The nanobody covers a surface of RelG, a toxin from Actinomycetes, where an N-terminal strand lies beside two helical segments and the loop that joins them. This surface mixes hydrophobic side chains, charged groups and backbone atoms available for hydrogen bonding.

Target sequence: MTWDVRFSDAALRGLDRLPVRIAQAVIEFITRTLPENPLRMSKPLQRDFEGLRSARRGDYRVFFSLNEEAGTLLVVRIAHRRDAYRPPAPTA

Starting nanobody: ELQLVESGGGLVQAGGSLTVSCAASGRLFGYVNMAWSRQAPGKERELVAGISDGGDTYYADTVKGRFTISRDNAKNTLYLQMNSLKPEDTAMYYCAASYGNSISRPSSFYYWGQGTQVTVSG

Predicted complex (target, then binder):
Amino acid sequence: MTWDVRFSDAALRGLDRLPVRIAQAVIEFITRTLPENPLRMSKPLQRDFEGLRSARRGDYRVFFSLNEEAGTLLVVRIAHRRDAYRPPAPTA
Amino acid sequence: ELQLVESGGGLVQAGGSLTVSCAASGRLFGYVNMAWSRQAPGKERELVAGISDGGDTYYADTVKGRFTISRDNAKNTLYLQMNSLKPEDTAMYYCAASYGNSISRPSSFYYWGQGTQVTVSG
């Protein structure tokens, strides 16, 4: 099963903050490697991030959710490990 | 952030040719998949062609053999060459882009331009 990879607005902003070479490596990981076995390649998150999973690419973390009915992998956050586990800013 | 601006639309007679362009701005242009979509009055939006960051292409059956999608990464520009145009090709043509992993699904595209009108009379 190949997952349809989608990005939230927050994830897109996270990509925009990365150096280009890092952003390329993270995009390739998210779109080529992670979808082949997202459960094996990630860990479930707890508390403020319940319902999400975290995958690792170097010093960067990719938070995402899976919708098995739709077959979609939604990336919700991309950040350096130092900043990745901070609670999300309030919306609007 | 990625911004998309279409140009090159206009009025053309049936059987004629037209090229539309999409200028992209953004530091990650070389890593996006891109596509052309169109919407005629009273009809649903249709993805007519897609091109991956690696050059793989997709064409809808309605345009296959007549349209050619291409990109010039040095100029950050996407093109759609339209040949053998028919009145049913009349539509607003939209440029689209995504970091996702599909070039054939409209729902996989997150960035959209404002469109350029192509009108085929004839």

Residues are numbered sequentially along each chain, not by an antibody convention. All structures and outcomes here are computed predictions, plausible but unverified by measurement.

At the outset, the binder's CDR1 meets the target between Leu15 and Gln24, while CDR3 covers the target from Trp3 to Phe7 and reaches onto the helices. Each candidate is made from, and compared with, the working design, meaning the best design so far.

## Candidate 1: Gly100→Tyr

Applied to the working design, Gly100→Tyr is predicted to disfavor binding. This CDR3 glycine only grazes the target's Val5, Phe7 and Thr31, and the tyrosine variant cannot be placed reliably on the target. A plausible inference is that the loop passes too close to the surface to admit a ring. Glycine is retained.

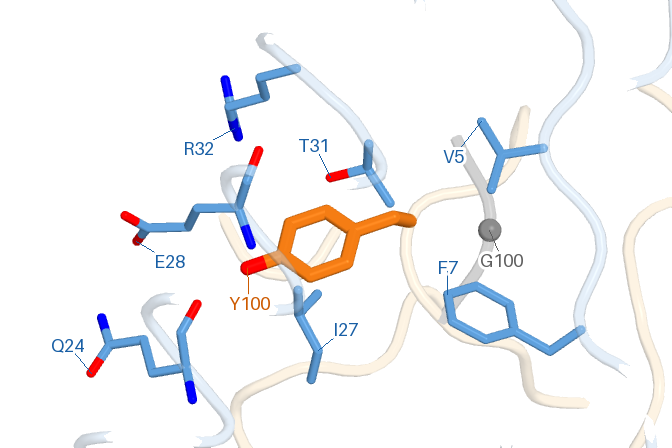
Gly100→Tyr is laid onto the earlier pose, with the old residue gray, the new one orange and target residues, including Val5, Phe7 and Thr31, blue. These views use one predicted model apiece and draw its polar contacts as dashes; the text counts only contacts that most of the models share.

## Candidate 2: Pro106→Leu

The binder receives Pro106→Leu, and the computed outcome for binding is essentially no change. Neither residue holds a lasting contact with the target, which probably explains the tolerance at this CDR3 position. The neighboring binder residue Arg105 gains packing against target Asp4 without evident benefit, and proline stays.

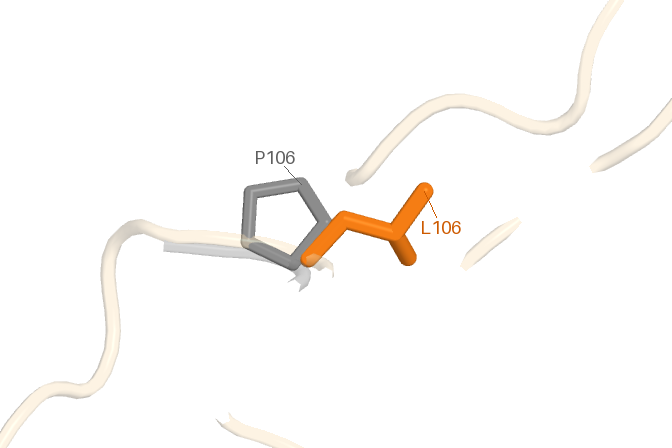
Pro106→Leu is shown with no target residue near enough to be drawn.

## Candidate 3: Ser107→Asp

With Ser107→Asp in place, the target is expected to be engaged about as well as by the working design. The CDR3 serine's backbone and side-chain hydrogen bonds with target Arg6 give way to a salt bridge with the same residue. Hydrogen bonds from binder Tyr31 to target Gln24 and from binder Ser108 to target Asp4 also disappear. The gain and the losses may cancel, and the substitution is not adopted.

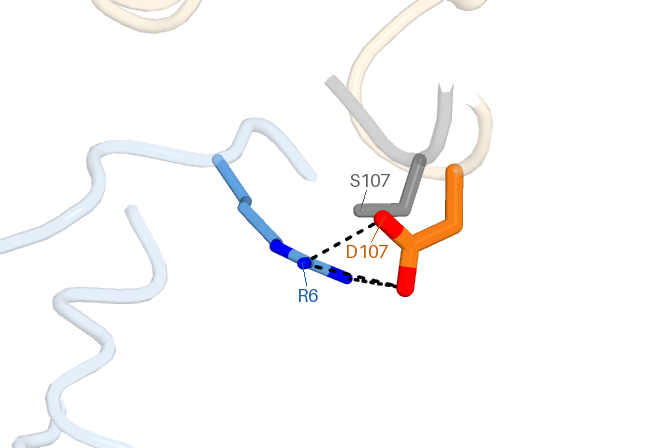
Ser107→Asp is shown beside target Arg6.

## Candidate 4: Asn101→Pro

With Asn101→Pro, the binder's modelled grip on the target weakens. Asn101, in CDR3, hydrogen-bonds to the backbone of target Trp3 and Val5 and rests against Val5, whereas the proline variant has no well-defined binding position. Proline cannot donate a hydrogen bond and also constrains the loop, either of which could disturb the pairing with the strand. Asparagine remains.

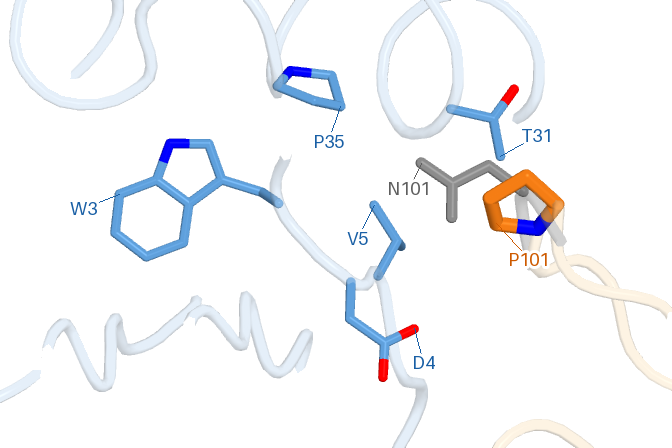
Asn101→Pro appears with target Trp3, Asp4, Val5, Thr31 and Pro35.

## Candidate 5: Gly100→Leu

The Gly100→Leu variant is predicted to bind less tightly than the working design. Where glycine skims target Val5, Phe7 and Thr31, leucine leaves the arrangement of the complex uncertain, although its hydrophobicity might seem to suit these neighbors. Together with the tyrosine result, this suggests a need for glycine's small size or backbone freedom, and glycine is kept.

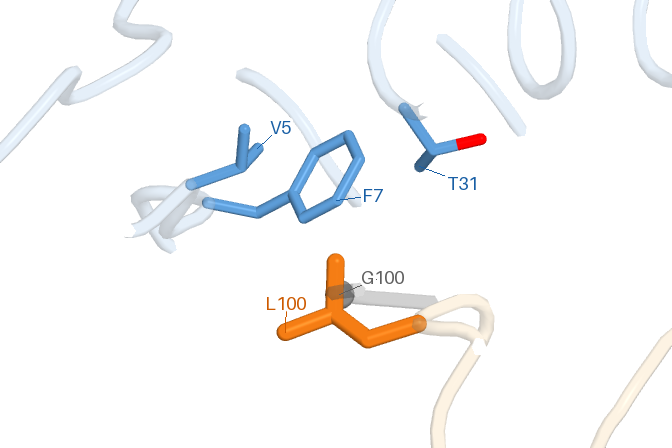
Gly100→Leu is shown near target Val5, Phe7 and Thr31.

## Candidate 6: Tyr99→Leu

Introduced into the working design, Tyr99→Leu is computed to disfavor binding. The CDR3 tyrosine lies against a hydrophobic patch formed by target Phe7, Leu12, Leu15 and Ile27. No dependable placement emerges with leucine, which is hydrophobic but probably lacks the reach and broad face needed to span the patch. Tyrosine stays.

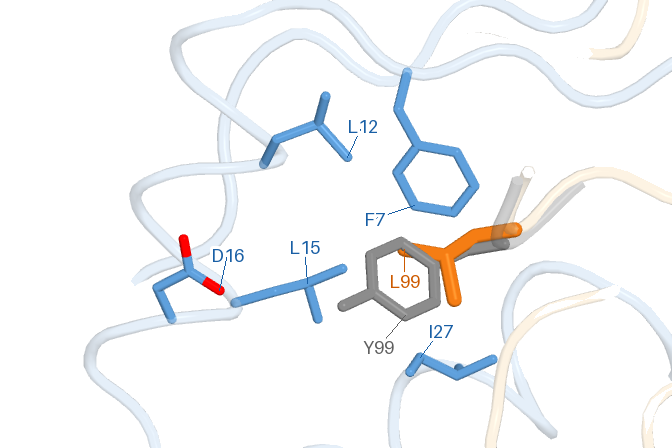
Tyr99→Leu is laid onto the earlier pose among target Phe7, Leu12, Leu15, Asp16 and Ile27.

## Candidate 7: Arg27→Asn

The substitution Arg27→Asn is made, and the predicted outcome for binding is a decline. Arg27, in CDR1, hydrogen-bonds to the backbone of target Leu15, Asp16 and Leu18 and lies against Asp16 and Val20. Its long, positive side chain suits the carbonyls typically exposed where a helix ends. Asparagine may be too short to reach them, though the variant's position is too uncertain to tell. It is set aside.

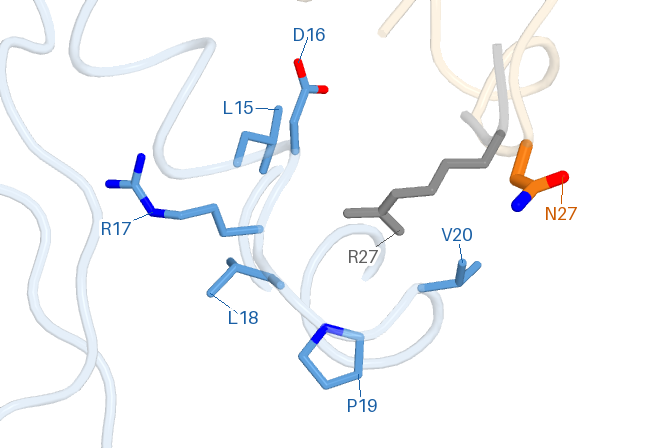
Arg27→Asn is shown beside the target segment from Leu15 to Val20.

## Candidate 8: Asn101→Ile

With Asn101→Ile in place, modelled engagement of the target is poorer than with the working design. Isoleucine could in principle rest on target Val5, but its side chain cannot reproduce asparagine's hydrogen bonding to the backbone of Trp3 and Val5. The variant finds no convincing orientation, consistent with a need for polar contact here, and is not carried forward.

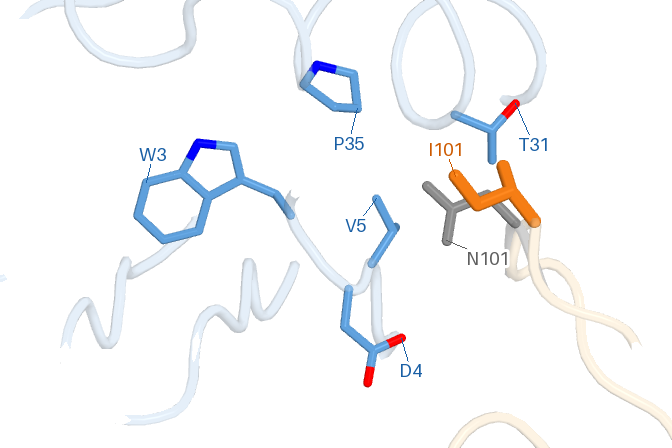
Asn101→Ile appears with target Trp3, Asp4, Val5, Thr31 and Pro35.

## Candidate 9: Tyr31→Leu

With Tyr31→Leu, the binder is predicted to grip the target better. The CDR1 tyrosine contacts target Val20 and Gln24 and hydrogen-bonds to the latter. Leucine instead settles against target Ala23, Gln24 and Ile27, while binder Leu28 gains contact with target Leu15. The smaller side chain seems to fit this helix well enough to outweigh the lost hydrogen bond. Leu31 enters the working design.

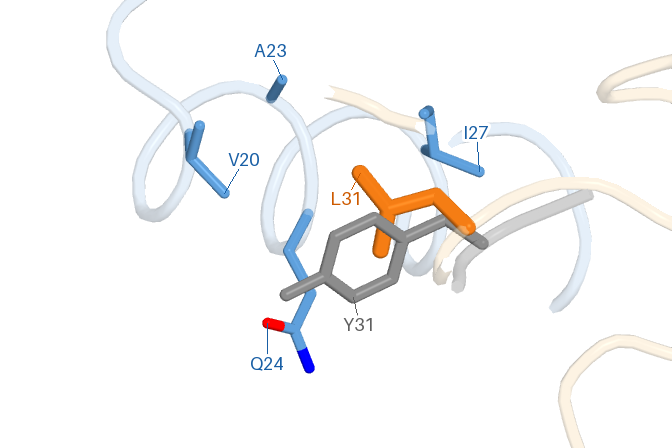
Tyr31→Leu is shown against target Val20, Ala23, Gln24 and Ile27.

## Candidate 10: Asn101→His

The complex with the Asn101→His variant is computed to be less tight than that of the working design. Asn101 by now touches target Thr31 as well as Val5. Histidine keeps only the Val5 packing and loses the hydrogen bonds to the target backbone. Binder Arg27 also stops resting on target Asp16, and binder Tyr110 loses its bond to the backbone of target Phe7. Polarity alone appears insufficient without asparagine's geometry, and Asn101 is retained.

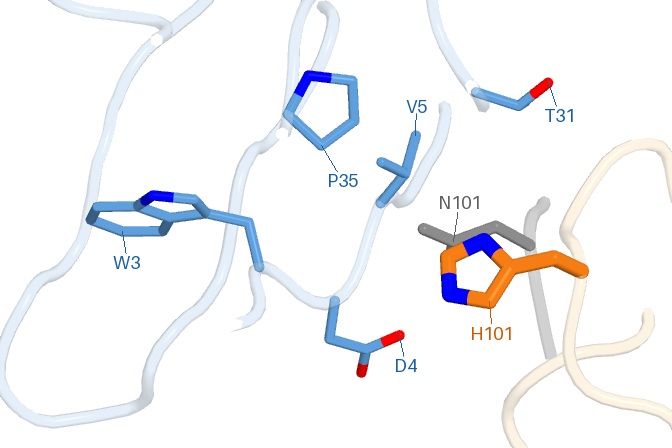
Asn101→His is shown with target Trp3, Asp4, Val5, Thr31 and Pro35.

## Candidate 11: Leu31→Glu

Applied to the working design, Leu31→Glu is predicted to be roughly neutral for binding. Glutamate still lies against target Gln24 and Ile27, but loses Ala23 and brings its charge near the like charge of target Glu28. The binder's Leu28 also loses contact with target Leu15. That these changes cost so little suggests that a side chain slimmer than tyrosine and able to reach target Ile27 matters more than strict hydrophobicity. Leucine stays.

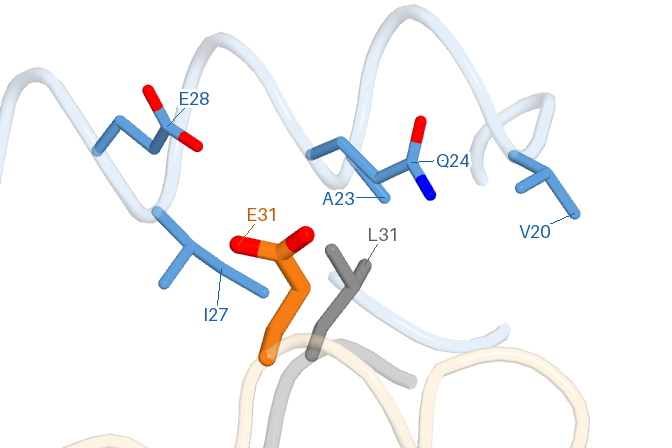
Leu31→Glu appears beside target Val20, Ala23, Gln24, Ile27 and Glu28.

## Candidate 12: Arg27→Asp

The binder receives Arg27→Asp, and the expected outcome for binding is a decline. Aspartate touches target Val20 but makes none of arginine's hydrogen bonds to the backbone of Leu15, Asp16 and Leu18. A short, negative side chain is presumably a poor partner for carbonyl oxygens. A new contact between binder Tyr110 and target Leu12 does not compensate, and arginine is kept.

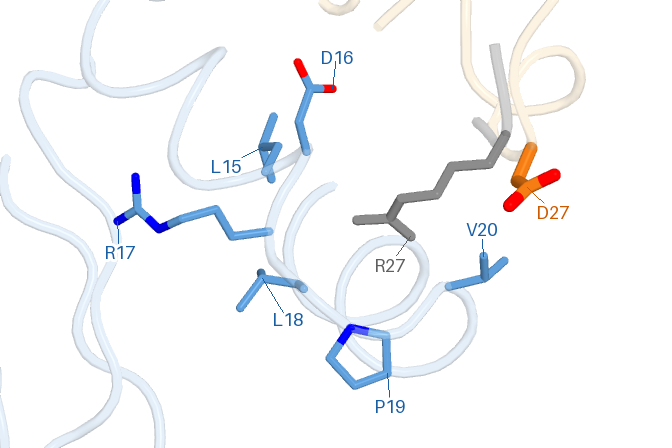
Arg27→Asp is shown with target residues Leu15 through Val20.

## Candidate 13: Tyr99→Asp

With Tyr99→Asp in place, the target is predicted to be engaged far worse than by the working design. The ring that covers target Phe7, Leu12, Leu15 and Ile27 is gone, and no trustworthy complex emerges. Aspartate would both leave the patch uncovered and bring a charge to a nonpolar surface, which may explain a steeper decline than with leucine. Tyrosine remains.

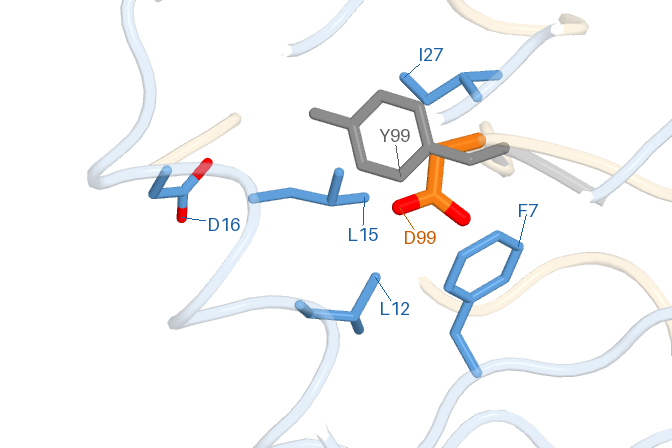
Tyr99→Asp is laid onto the earlier pose among target Phe7, Leu12, Leu15, Asp16 and Ile27.

## Candidate 14: Ser98→Gly

With Ser98→Gly, the binder's computed grip on the target improves. Neither residue at this CDR3 position contacts the target consistently. Elsewhere, binder Ser107 gains a hydrogen bond to target Asp4, and binder Tyr110 gains packing against target Leu12. The binder's framework residue Glu1 loses its backbone hydrogen bond to target Asp16, while binder Arg27 loses its bond to target Leu15 and its packing against Asp16.

This mixed exchange does not clearly explain the gain, although glycine may let the loop settle differently. Gly98 joins Leu31 in the working design.

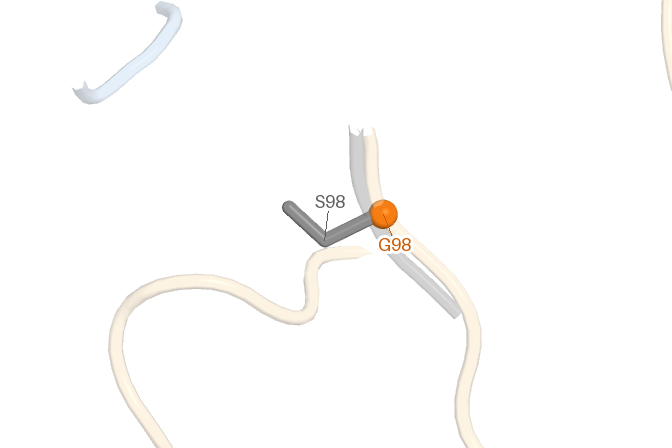
Ser98→Gly is shown with no target residue close enough to appear.

## Candidate 15: Arg27→Phe

The Arg27→Phe variant is predicted to bind far less tightly than the working design. Arginine still hydrogen-bonds to the backbone of target Asp16 and Leu18, whereas the phenylalanine variant cannot be positioned with any assurance. Bulk without hydrogen-bond donors seems to be no replacement, and the substitution is discarded.

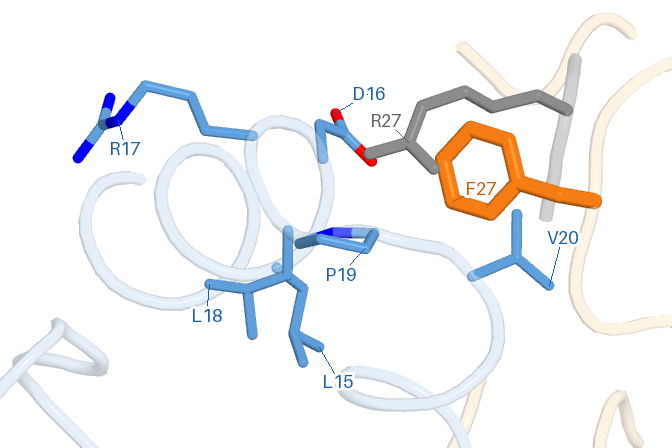
Arg27→Phe appears beside the target segment from Leu15 to Val20.

## Candidate 16: Arg27→Val

Introduced into the working design, Arg27→Val is computed to disfavor binding strongly. Valine forfeits the bonds to the backbone of target Asp16 and Leu18 and merely brushes Val20. The adjacent binder residue Leu28 also loses its contacts with target Val20 and Ala23, suggesting that arginine helps hold this part of CDR1 against the helix. Arginine stays.

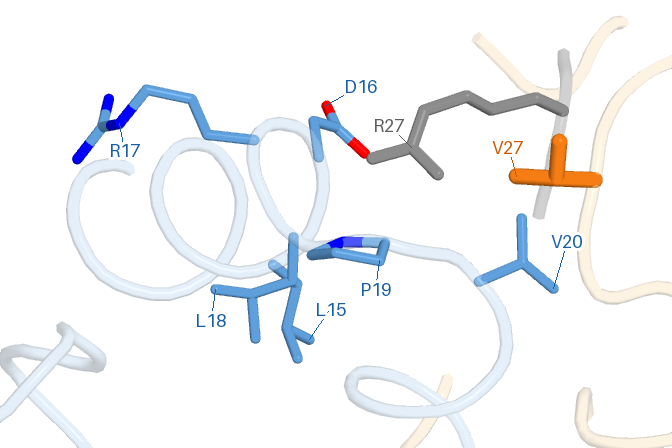
Arg27→Val is shown with target residues Leu15 through Val20.

## Candidate 17: Tyr110→Asn

The substitution Tyr110→Asn is made, and the predicted outcome for binding is an improvement. The CDR3 tyrosine lies against target Arg6, Phe7 and Leu12 and hydrogen-bonds to the Phe7 backbone. Asparagine keeps that bond and the Leu12 contact while giving up the other packing. Binder Glu1 regains its backbone bond to target Asp16, and binder Tyr111 gains contact with target Leu12. The smaller residue may let its surroundings seat more comfortably, and it is carried forward.

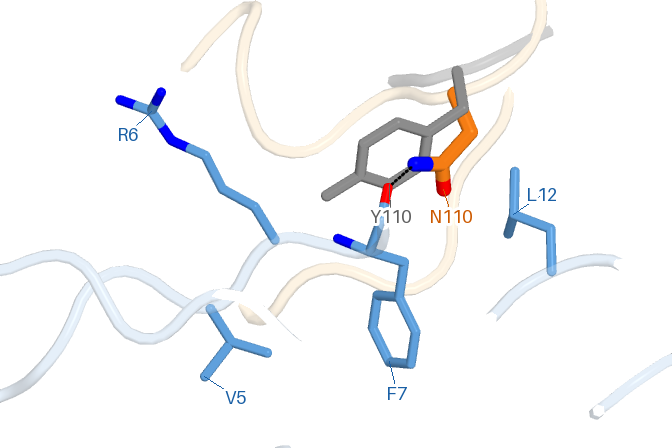
Tyr110→Asn is shown near target Val5, Arg6, Phe7 and Leu12.

## The resulting design and its interface

The best design overall carries Tyr31→Leu + Ser98→Gly + Tyr110→Asn. It is predicted to bind far better than the starting nanobody, and its interface is modelled with confidence.

Final nanobody: ELQLVESGGGLVQAGGSLTVSCAASGRLFGLVNMAWSRQAPGKERELVAGISDGGDTYYADTVKGRFTISRDNAKNTLYLQMNSLKPEDTAMYYCAAGYGNSISRPSSFNYWGQGTQVTVSG

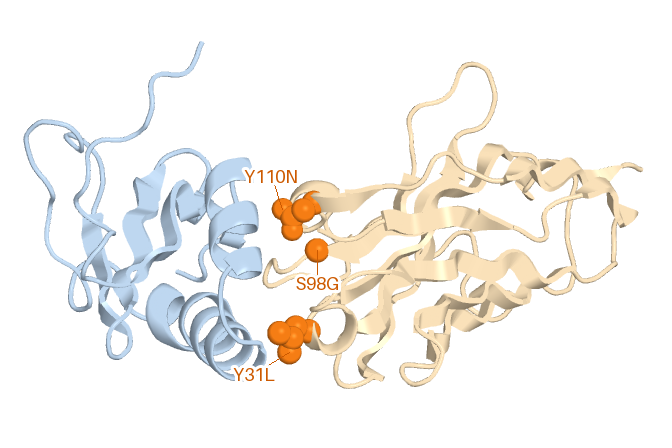
The whole final complex shows the target in pale blue and the binder in pale orange, with orange spheres marking Tyr31→Leu + Ser98→Gly + Tyr110→Asn.

The predictions favor a binder that covers RelG's hydrophobic patch and hydrogen-bonds to the backbone flanking it. In this nanobody, the aromatic Tyr99 spans target Phe7, Leu12, Leu15 and Ile27. Binder Arg27 offers a long, positive donor to the backbone of target Asp16 and Leu18, and binder Asn101 offers a compact amide to that of target Trp3 and Val5.

Around these anchors, the favored binder residues are glycine at 98 and 100, asparagine at 110 to bond with the backbone of target Phe7, and a side chain slimmer than tyrosine at 31, where leucine and glutamate fare alike. Positions 106 and 107 each tolerate the replacement tried, without gain. The predictions argue against bulk at 100, against a smaller aliphatic or acidic residue at 99, and against exchanging Arg27 or Asn101 for side chains that cannot reproduce their hydrogen bonds to the target backbone.